A minibinder against ribosomal protein uS4

The target is the bacterial small ribosomal subunit protein uS4.

Target sequence: MQLREKQKLKRMYGVLEKQFRKYFAEAERRRGNTGETLIQLLESRLDNVVYRMGFGSTRAEARQLVNHRAIELNGHTADIASMLVKAGDVISIREKAKAQLRIRESLDLATGQGLPQWVEVDTNKLAGTFKQAPDRADVARDVNESMVVELYSR

Starting binder sequence: MEFEFKTAEEALEFIADLRLRKIDNGGLPSIVSDELPDASPEEIVQYIYDNLSDEEKAEFEEVFEEFKAEQ

Computed backbone of the complex, before any changes:
């Protein structure tokens, strides 16, 4: 069960074991609940935030947008999917990438479903603000992160 | 001190590790892009290091050794 919970998180965020362990190690170093911090770090990945803002219809599509240099972080091209987004950071679509129909189509669907409370998106500018890492209760609700912490404690 | 990487992608992965550990000099990647627009990832790594305090440099070096051991 513990291994299954870890694999659920890794699949959900598209993160391999090497990087997942780095997030876990950092969550242990920080003050507070390790399991909640781990999930907040995963939610703060650039590719995930691009997905949460609705610019990509899946995390994989959002990662592709990042890797292909369609995304700016605070006005500068950011092409590292694992780069963490900090509270107050602005993520926007590069001008040349705004012609991509898939971005508009994804955003239209996402706004119709409701965007997460921890992001704020200007649909005209194709730019969003990451207000803060989400509350634990709002994300990964089918994952028991304490079992992941127990797995790495063995 | 100088930091060597096999590929640009390796250096970029290391930069993300610095940001994870909060020793990226307060989000320097955007500032470095403006100040060093043609900088290679290796040059960005060096720029971050050179602008850290002595305490932060010690932590940077530890993170670098851990990173290289994993490669």

Nothing here was tested at the bench: the structures and all effects on binding are predictions.

The first mutant, R19H/L20M, is disfavored by the calculation. Both swaps fall in the binder's first helix. There Arg19 lies against target Met83 and Lys86, hydrogen bonds to the Leu84 backbone and pairs with Asp89, while binder Leu20 nestles among target Lys22, Tyr23, Glu26, Leu41 and Leu84. The mutant cannot be placed reliably, so its contacts offer no explanation. The starting design remains the running best.

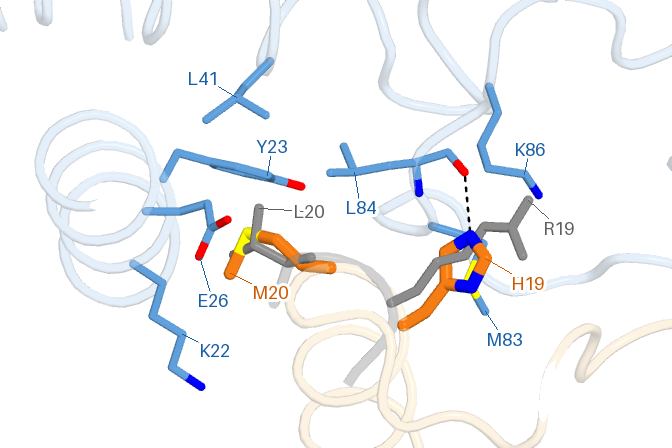
R19H/L20M near target Tyr23, Met83 and Leu84, with old side chains gray, new ones orange and target residues blue. Throughout, dashed lines are the polar contacts of just the one model drawn; only those that persist from model to model count as bonds in the text.

L12K/L20M is favored and becomes the running best. Binder Lys12 keeps the leucine's contact with target Ile80 and adds a salt bridge to Asp79, as suits a side chain with a hydrocarbon stem and a charged tip. Binder Met20 fills much the same site as leucine, giving up Leu41 but retaining the backbone hydrogen bond to target Arg30. Elsewhere, binder Ile15 reaches target Ile80 and binder Gln71 bonds to target Lys18. The new salt bridge may help, but neither swap is tested alone.

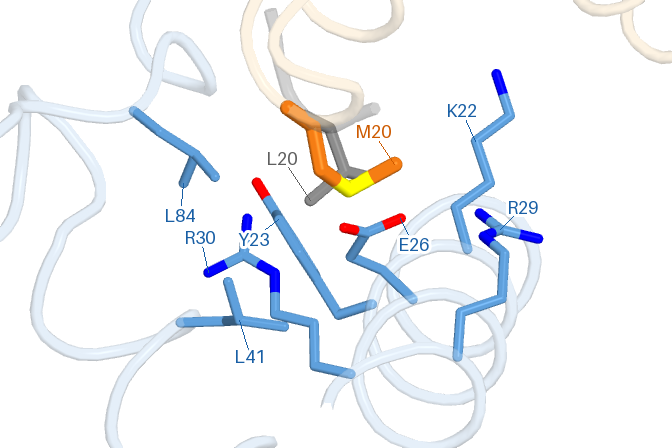
L20M among target Lys22, Tyr23, Glu26 and Leu84.

The calculation strongly disfavors K12F/I15Y. Binder Lys12 and Ile15, a helical turn apart, both rest on target Ile80, and no dependable binding mode emerges once they become aromatic. The rings may be too bulky for this spot, and phenylalanine cannot pair with target Asp79.

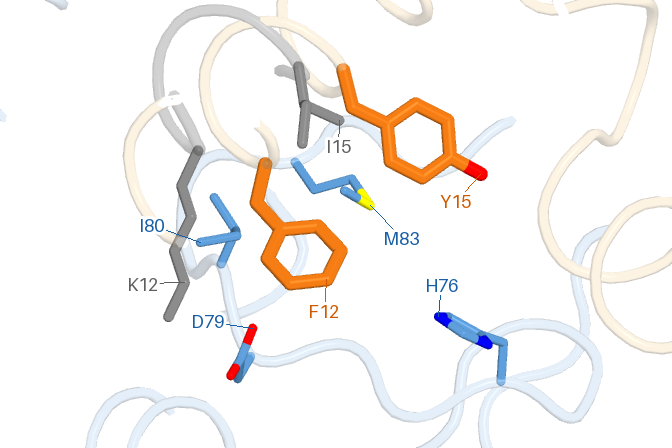
K12F/I15Y beside target Asp79 and Ile80.

D17S/V32G is also strongly disfavored. Binder Asp17 forms a salt bridge with target Lys22, which the short, neutral serine no longer holds. In the second helix, binder Val32 has no lasting contact, and glycine only grazes target Arg69 and Thr77. Binder Glu13 trades its bridge to target Lys18 for hydrogen bonds to Gln19 and Ser82. The lost charge pairs may be costly, as may a flexible glycine within a helix.

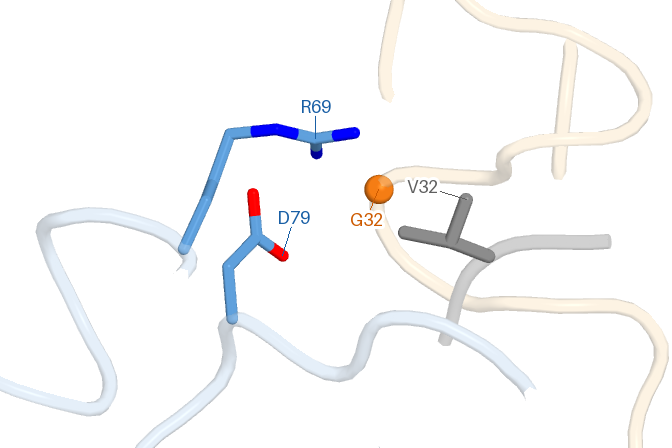
V32G near target Arg69 and Asp79, with the old binder overlaid on the new pose.

With E13R/F67L, the calculation goes heavily against the mutant. Binder Glu13 pairs with target Lys18 and Lys22, whereas arginine brings a like charge and finds no partner. Binder Phe67, in the fourth helix, loses its faint contact with target Lys22 on becoming leucine. The binder shifts, and the salt bridges from its Arg21 to target Glu26 and its Asp24 to target Lys86 break. Charge reversal is a plausible cause.

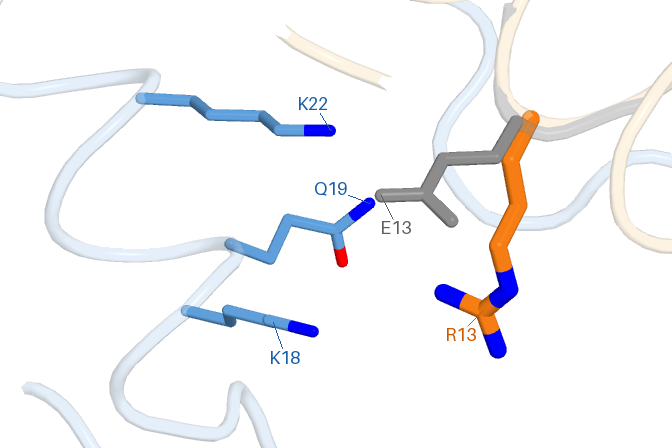
E13R beside target Lys18, Gln19 and Lys22.

The calculation is indifferent to D17E/D24P, and the running best stands. Binder Glu17 preserves the salt bridge to target Lys22. Proline in the loop after the first helix removes the bridge from binder Asp24 to target Lys86, and binder Glu13 lets go of target Lys18. These pairings appear dispensable here, unless the longer acid at 17 offsets their loss.

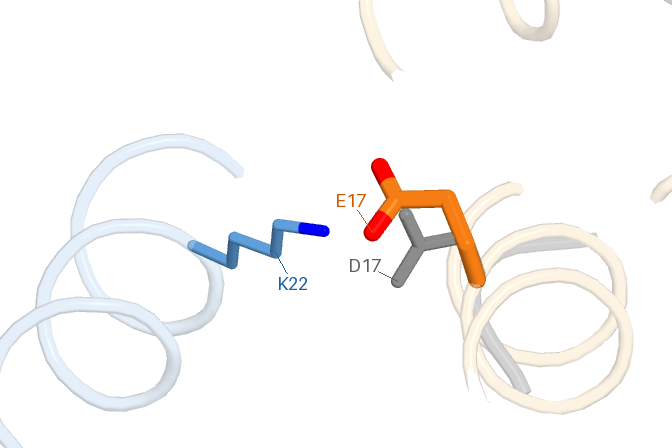
D17E next to target Lys22.

R21V/F67L is disfavored by a wide margin. Binder Arg21 lies along target Arg29, despite their like charges, and pairs with Glu26. Valine is too short to do more than brush them. Binder Leu67 only skims target Lys18 and Lys22, and binder Glu13 and Gln71 both release Lys18. Position 21 may need a long polar side chain, although F67L could share the blame.

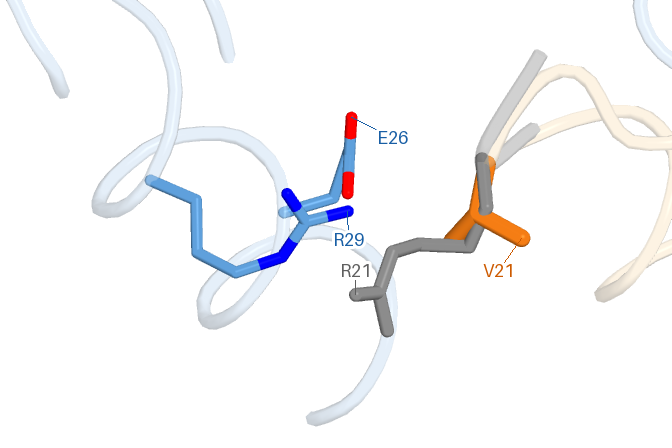
R21V facing target Glu26 and Arg29.

The calculation strongly disfavors D17Y/R21F. The swaps remove the binder's charged partners for target Lys22 and Glu26, and the mutant has no trustworthy placement on the target. Aromatic rings seem poor substitutes along this charged helical face.

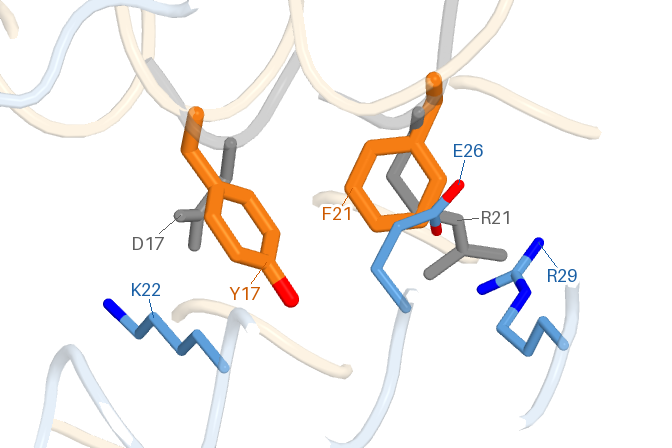
D17Y/R21F near target Lys22, Glu26 and Arg29.

E13Y/R19I is likewise heavily disfavored. How it would sit is uncertain, but tyrosine at binder position 13 cannot form salt bridges with target Lys18 and Lys22, and isoleucine at 19 has no side-chain donor for the target's Leu84 backbone. Either deficit could matter.

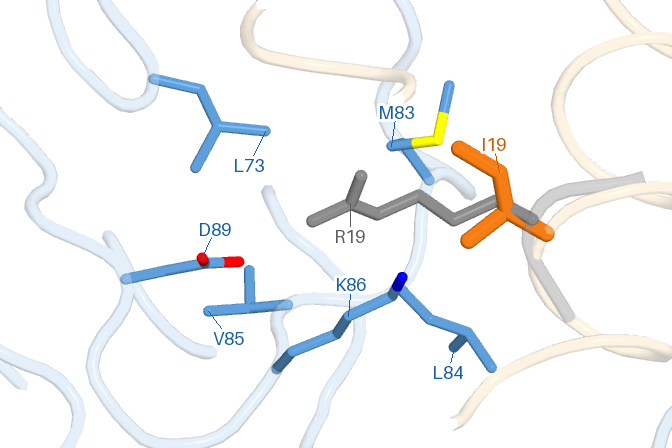
R19I near target Met83, Leu84 and Asp89, with the mutant overlaid on the earlier design's pose.

For E13Q/M20H, the outcome is again strongly unfavorable, and the calculation settles on no convincing complex. Glutamine keeps the shape of binder Glu13 without its charge. Histidine puts a rigid polar ring where binder Met20 fits against target Tyr23 and Leu84, a site that probably prefers a pliable nonpolar chain.

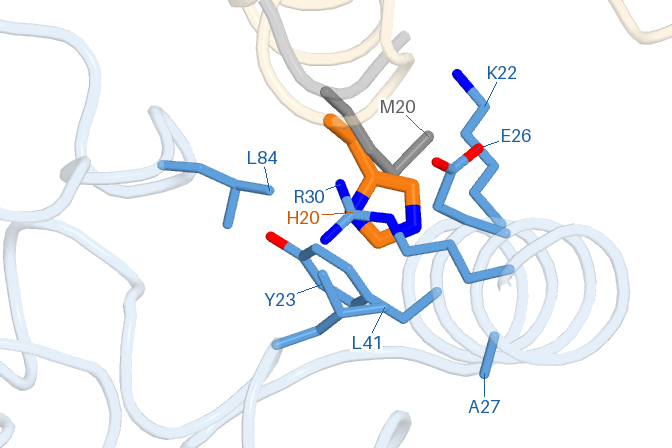
M20H among target Tyr23, Glu26 and Leu84, with the mutant overlaid on the earlier design's pose.

R19Y/I31M is strongly disfavored. Binder Tyr19 still touches target Met83 but gives up arginine's contacts with Lys86 and Asp89 and its hydrogen bond to the Leu84 backbone. In the second helix, binder Met31 reaches target His76, which isoleucine does not hold. That gain apparently cannot make up for the losses at 19.

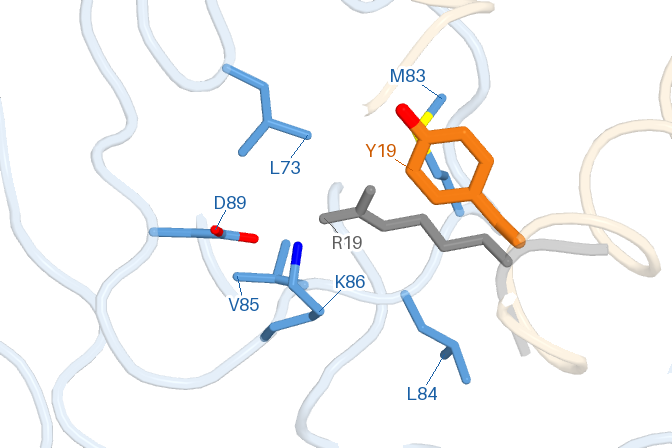
R19Y beside target Met83, Leu84, Lys86 and Asp89.

The calculation favors D34G/F67Y, and both swaps pass into the running best. Binder Asp34, in the second helix, hydrogen bonds to target His76. Glycine instead makes a backbone-to-backbone hydrogen bond with target Thr77, perhaps because the lack of a side chain lets the chains draw close. Binder Tyr67 has no persistent target contact. The first helix also rearranges its contacts: binder Glu10 takes over target Lys18 from Glu13, which now bonds to target Gln19 and Ser82. Binder Asp17 loosens from target Lys22, and binder Arg21 loses its bridge to target Glu26.

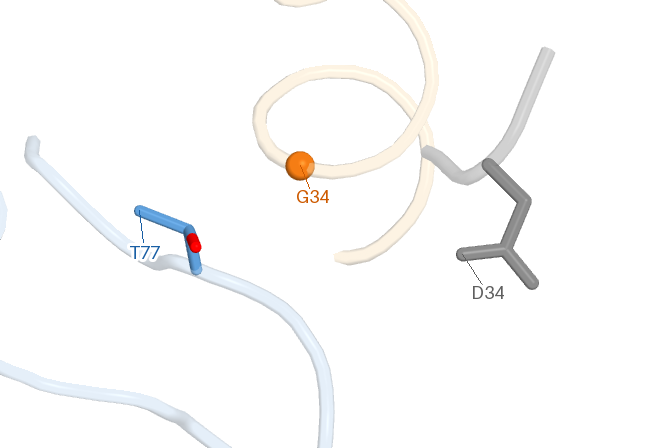
D34G beside target Thr77, with the old binder overlaid on the new pose.

D24K/Y67F is disfavored by a large margin. Neither aspartate nor lysine at binder position 24 holds the target, and the restored Phe67 just grazes target Lys22. Yet binder Glu10 loses target Lys18, and binder Glu13 loses target Gln19 and Ser82. The effect seems indirect, and the contacts do not show which swap causes it.

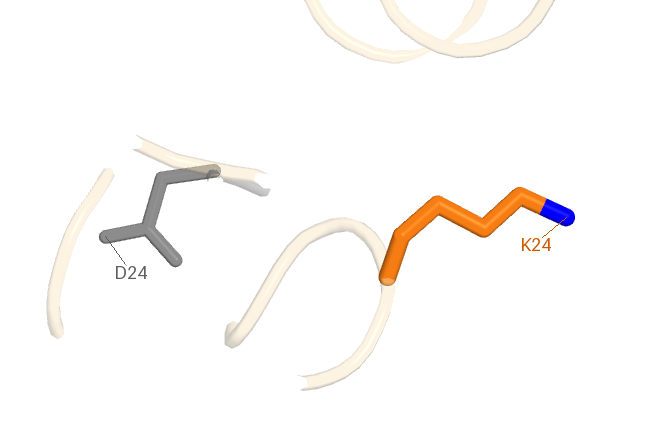
D24K, with the old binder overlaid on the new pose and no target residue near enough to draw.

The calculation comes down hard against K12W/M20K, leaving the binder without a credible position. Tryptophan is far bulkier than the binder lysine resting on target Ile80. Lysine at 20 brings a positive charge to methionine's site by target Tyr23 and Leu84, close to Lys22 and Arg30. Crowding and repulsion are both possible reasons.

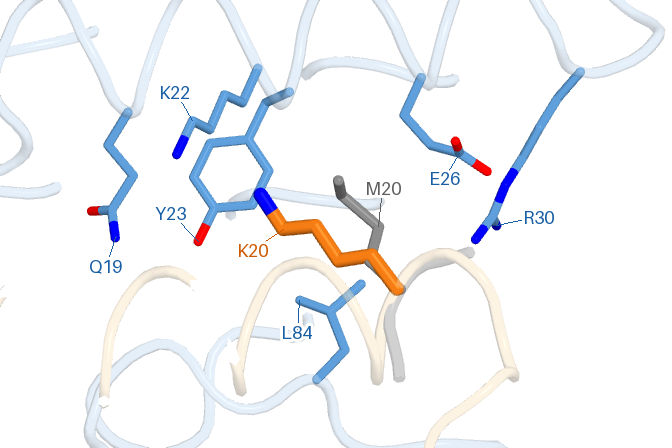
M20K near target Lys22, Tyr23, Arg30 and Leu84, with the mutant overlaid on the earlier design's pose.

E13I/R21Q is disfavored. Binder Ile13 leans on target Gln19 but cannot reproduce glutamate's hydrogen bonds to Gln19 and Ser82. Binder Gln21 removes a like charge near target Arg29 while making only slight contact with Glu26, and binder Glu70 gains a bridge to target Lys22. The lost hydrogen bonds may outweigh these benefits.

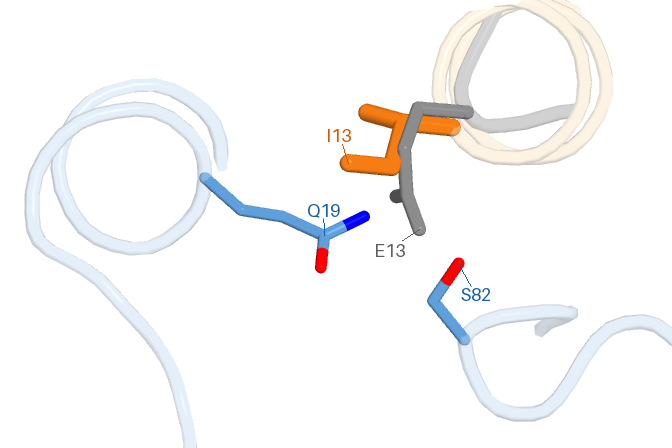
E13I beside target Gln19 and Ser82.

The calculation also disfavors R19W/S33V. Binder Trp19 lies against target Met83 and Leu84 and keeps the hydrogen bond to the Leu84 backbone, though not the bridge to Asp89. Binder Val33 meets target Ile80, where serine only skims Arg69 and Asp79. Binder Ser30, however, loses target Met83, so the larger ring may be crowding the second helix.

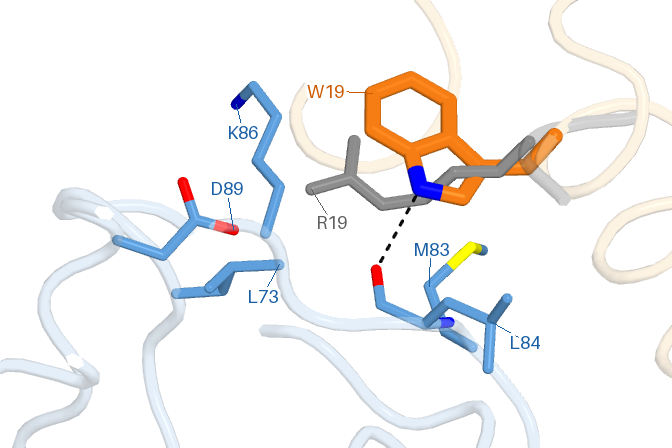
R19W beside target Met83, Leu84 and Asp89.

D17E/R19H is favored and becomes the running best. Binder Asp17 now only brushes target Lys22, and the longer glutamate restores close contact and the salt bridge. Binder His19 fits against target Met83 and Leu84 and retains the backbone hydrogen bond, giving up the bridge to Asp89 but also a like charge near Lys86. Binder Arg21 settles against target Arg29, and binder Glu70 joins target Lys22. D17E earlier belonged to a neutral mutant and R19H to a disfavored one, so their value seems to depend on the surrounding sequence.

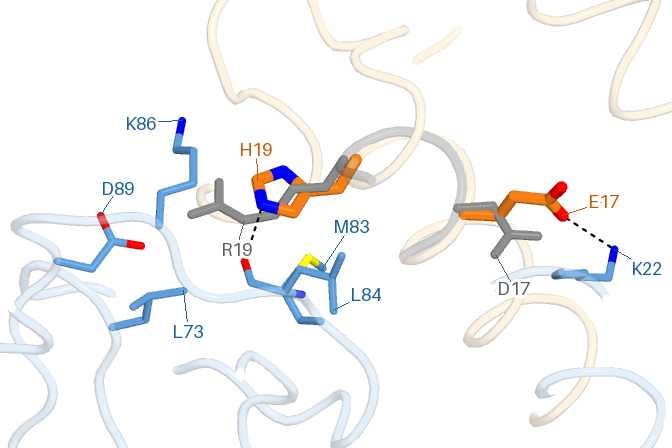
D17E/R19H near target Lys22, Met83, Leu84 and Lys86.

V32P/E59I is disfavored. Neither binder position, 32 in the second helix or 59 in the fourth, holds the target before or after. Still, binder Ser30 loses target Met83 and binder Ile31 loses target His76. Proline, lacking a backbone NH, may distort the helix that presents them.

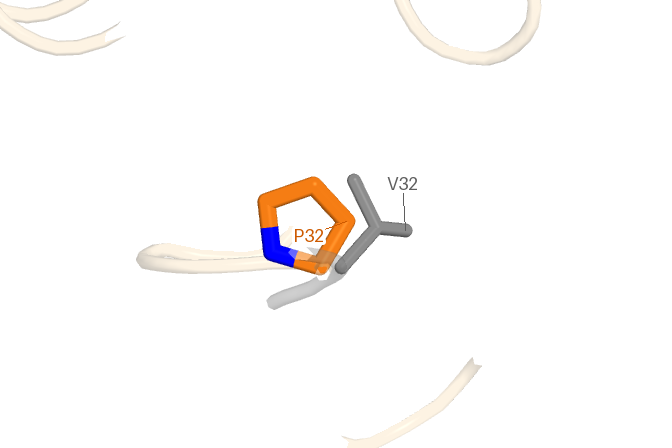
V32P, with no target residue near enough to draw.

The calculation strongly disfavors E17D/R21Y. Binder Asp17 keeps the salt bridge to target Lys22, while binder Tyr21 rests on target Glu26 rather than along Arg29. Farther away, binder Gly34 loses its backbone bond to target Thr77. The ring may alter how the binder sits, though the shorter acid could contribute.

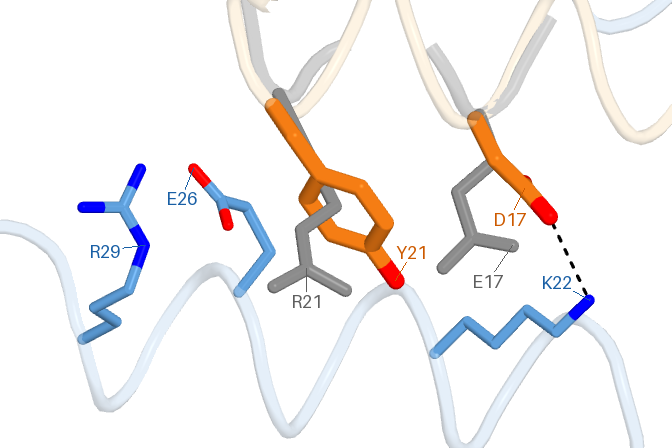
E17D/R21Y near target Lys22, Glu26 and Arg29.

The best design overall carries L12K/D17E/R19H/L20M/D34G/F67Y. The calculation favors it strongly over the start and predicts its interface with confidence.

Final binder sequence: MEFEFKTAEEAKEFIAELHMRKIDNGGLPSIVSGELPDASPEEIVQYIYDNLSDEEKAEFEEVFEEYKAEQ

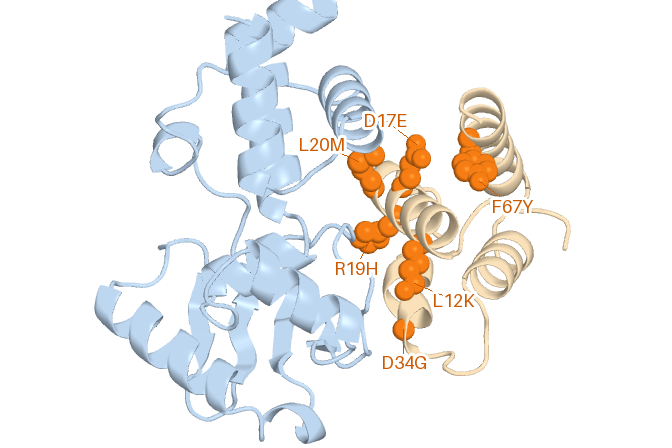
The final complex, with the target pale blue, the binder pale orange and side chains that differ from the start as orange spheres.

The predictions favor a binder whose first helix carries most of the interface, though paired swaps make each preference an inference. Position 20 suits a flexible nonpolar side chain, such as methionine, against target Tyr23, Glu26 and Leu84. Position 19 suits histidine or arginine, covering target Met83 and bonding to the Leu84 backbone. Position 17 wants an acid for target Lys22, aided by binder Glu70. Binder Lys12 and Ile15 supply aliphatic surface for target Ile80, and binder Glu13 and Arg21 are best retained, since every mutant replacing them is disfavored. The second helix follows the target loop from His76 to Met83, with binder Gly34 bonding to the Thr77 backbone.

The predictions argue against large aromatic residues at binder positions 12, 13, 15, 17, 19 and 21, histidine or lysine at 20, and glycine or proline at 32. They also give little reason to preserve every salt bridge, since favored mutants shed some while gaining close packing or a backbone hydrogen bond.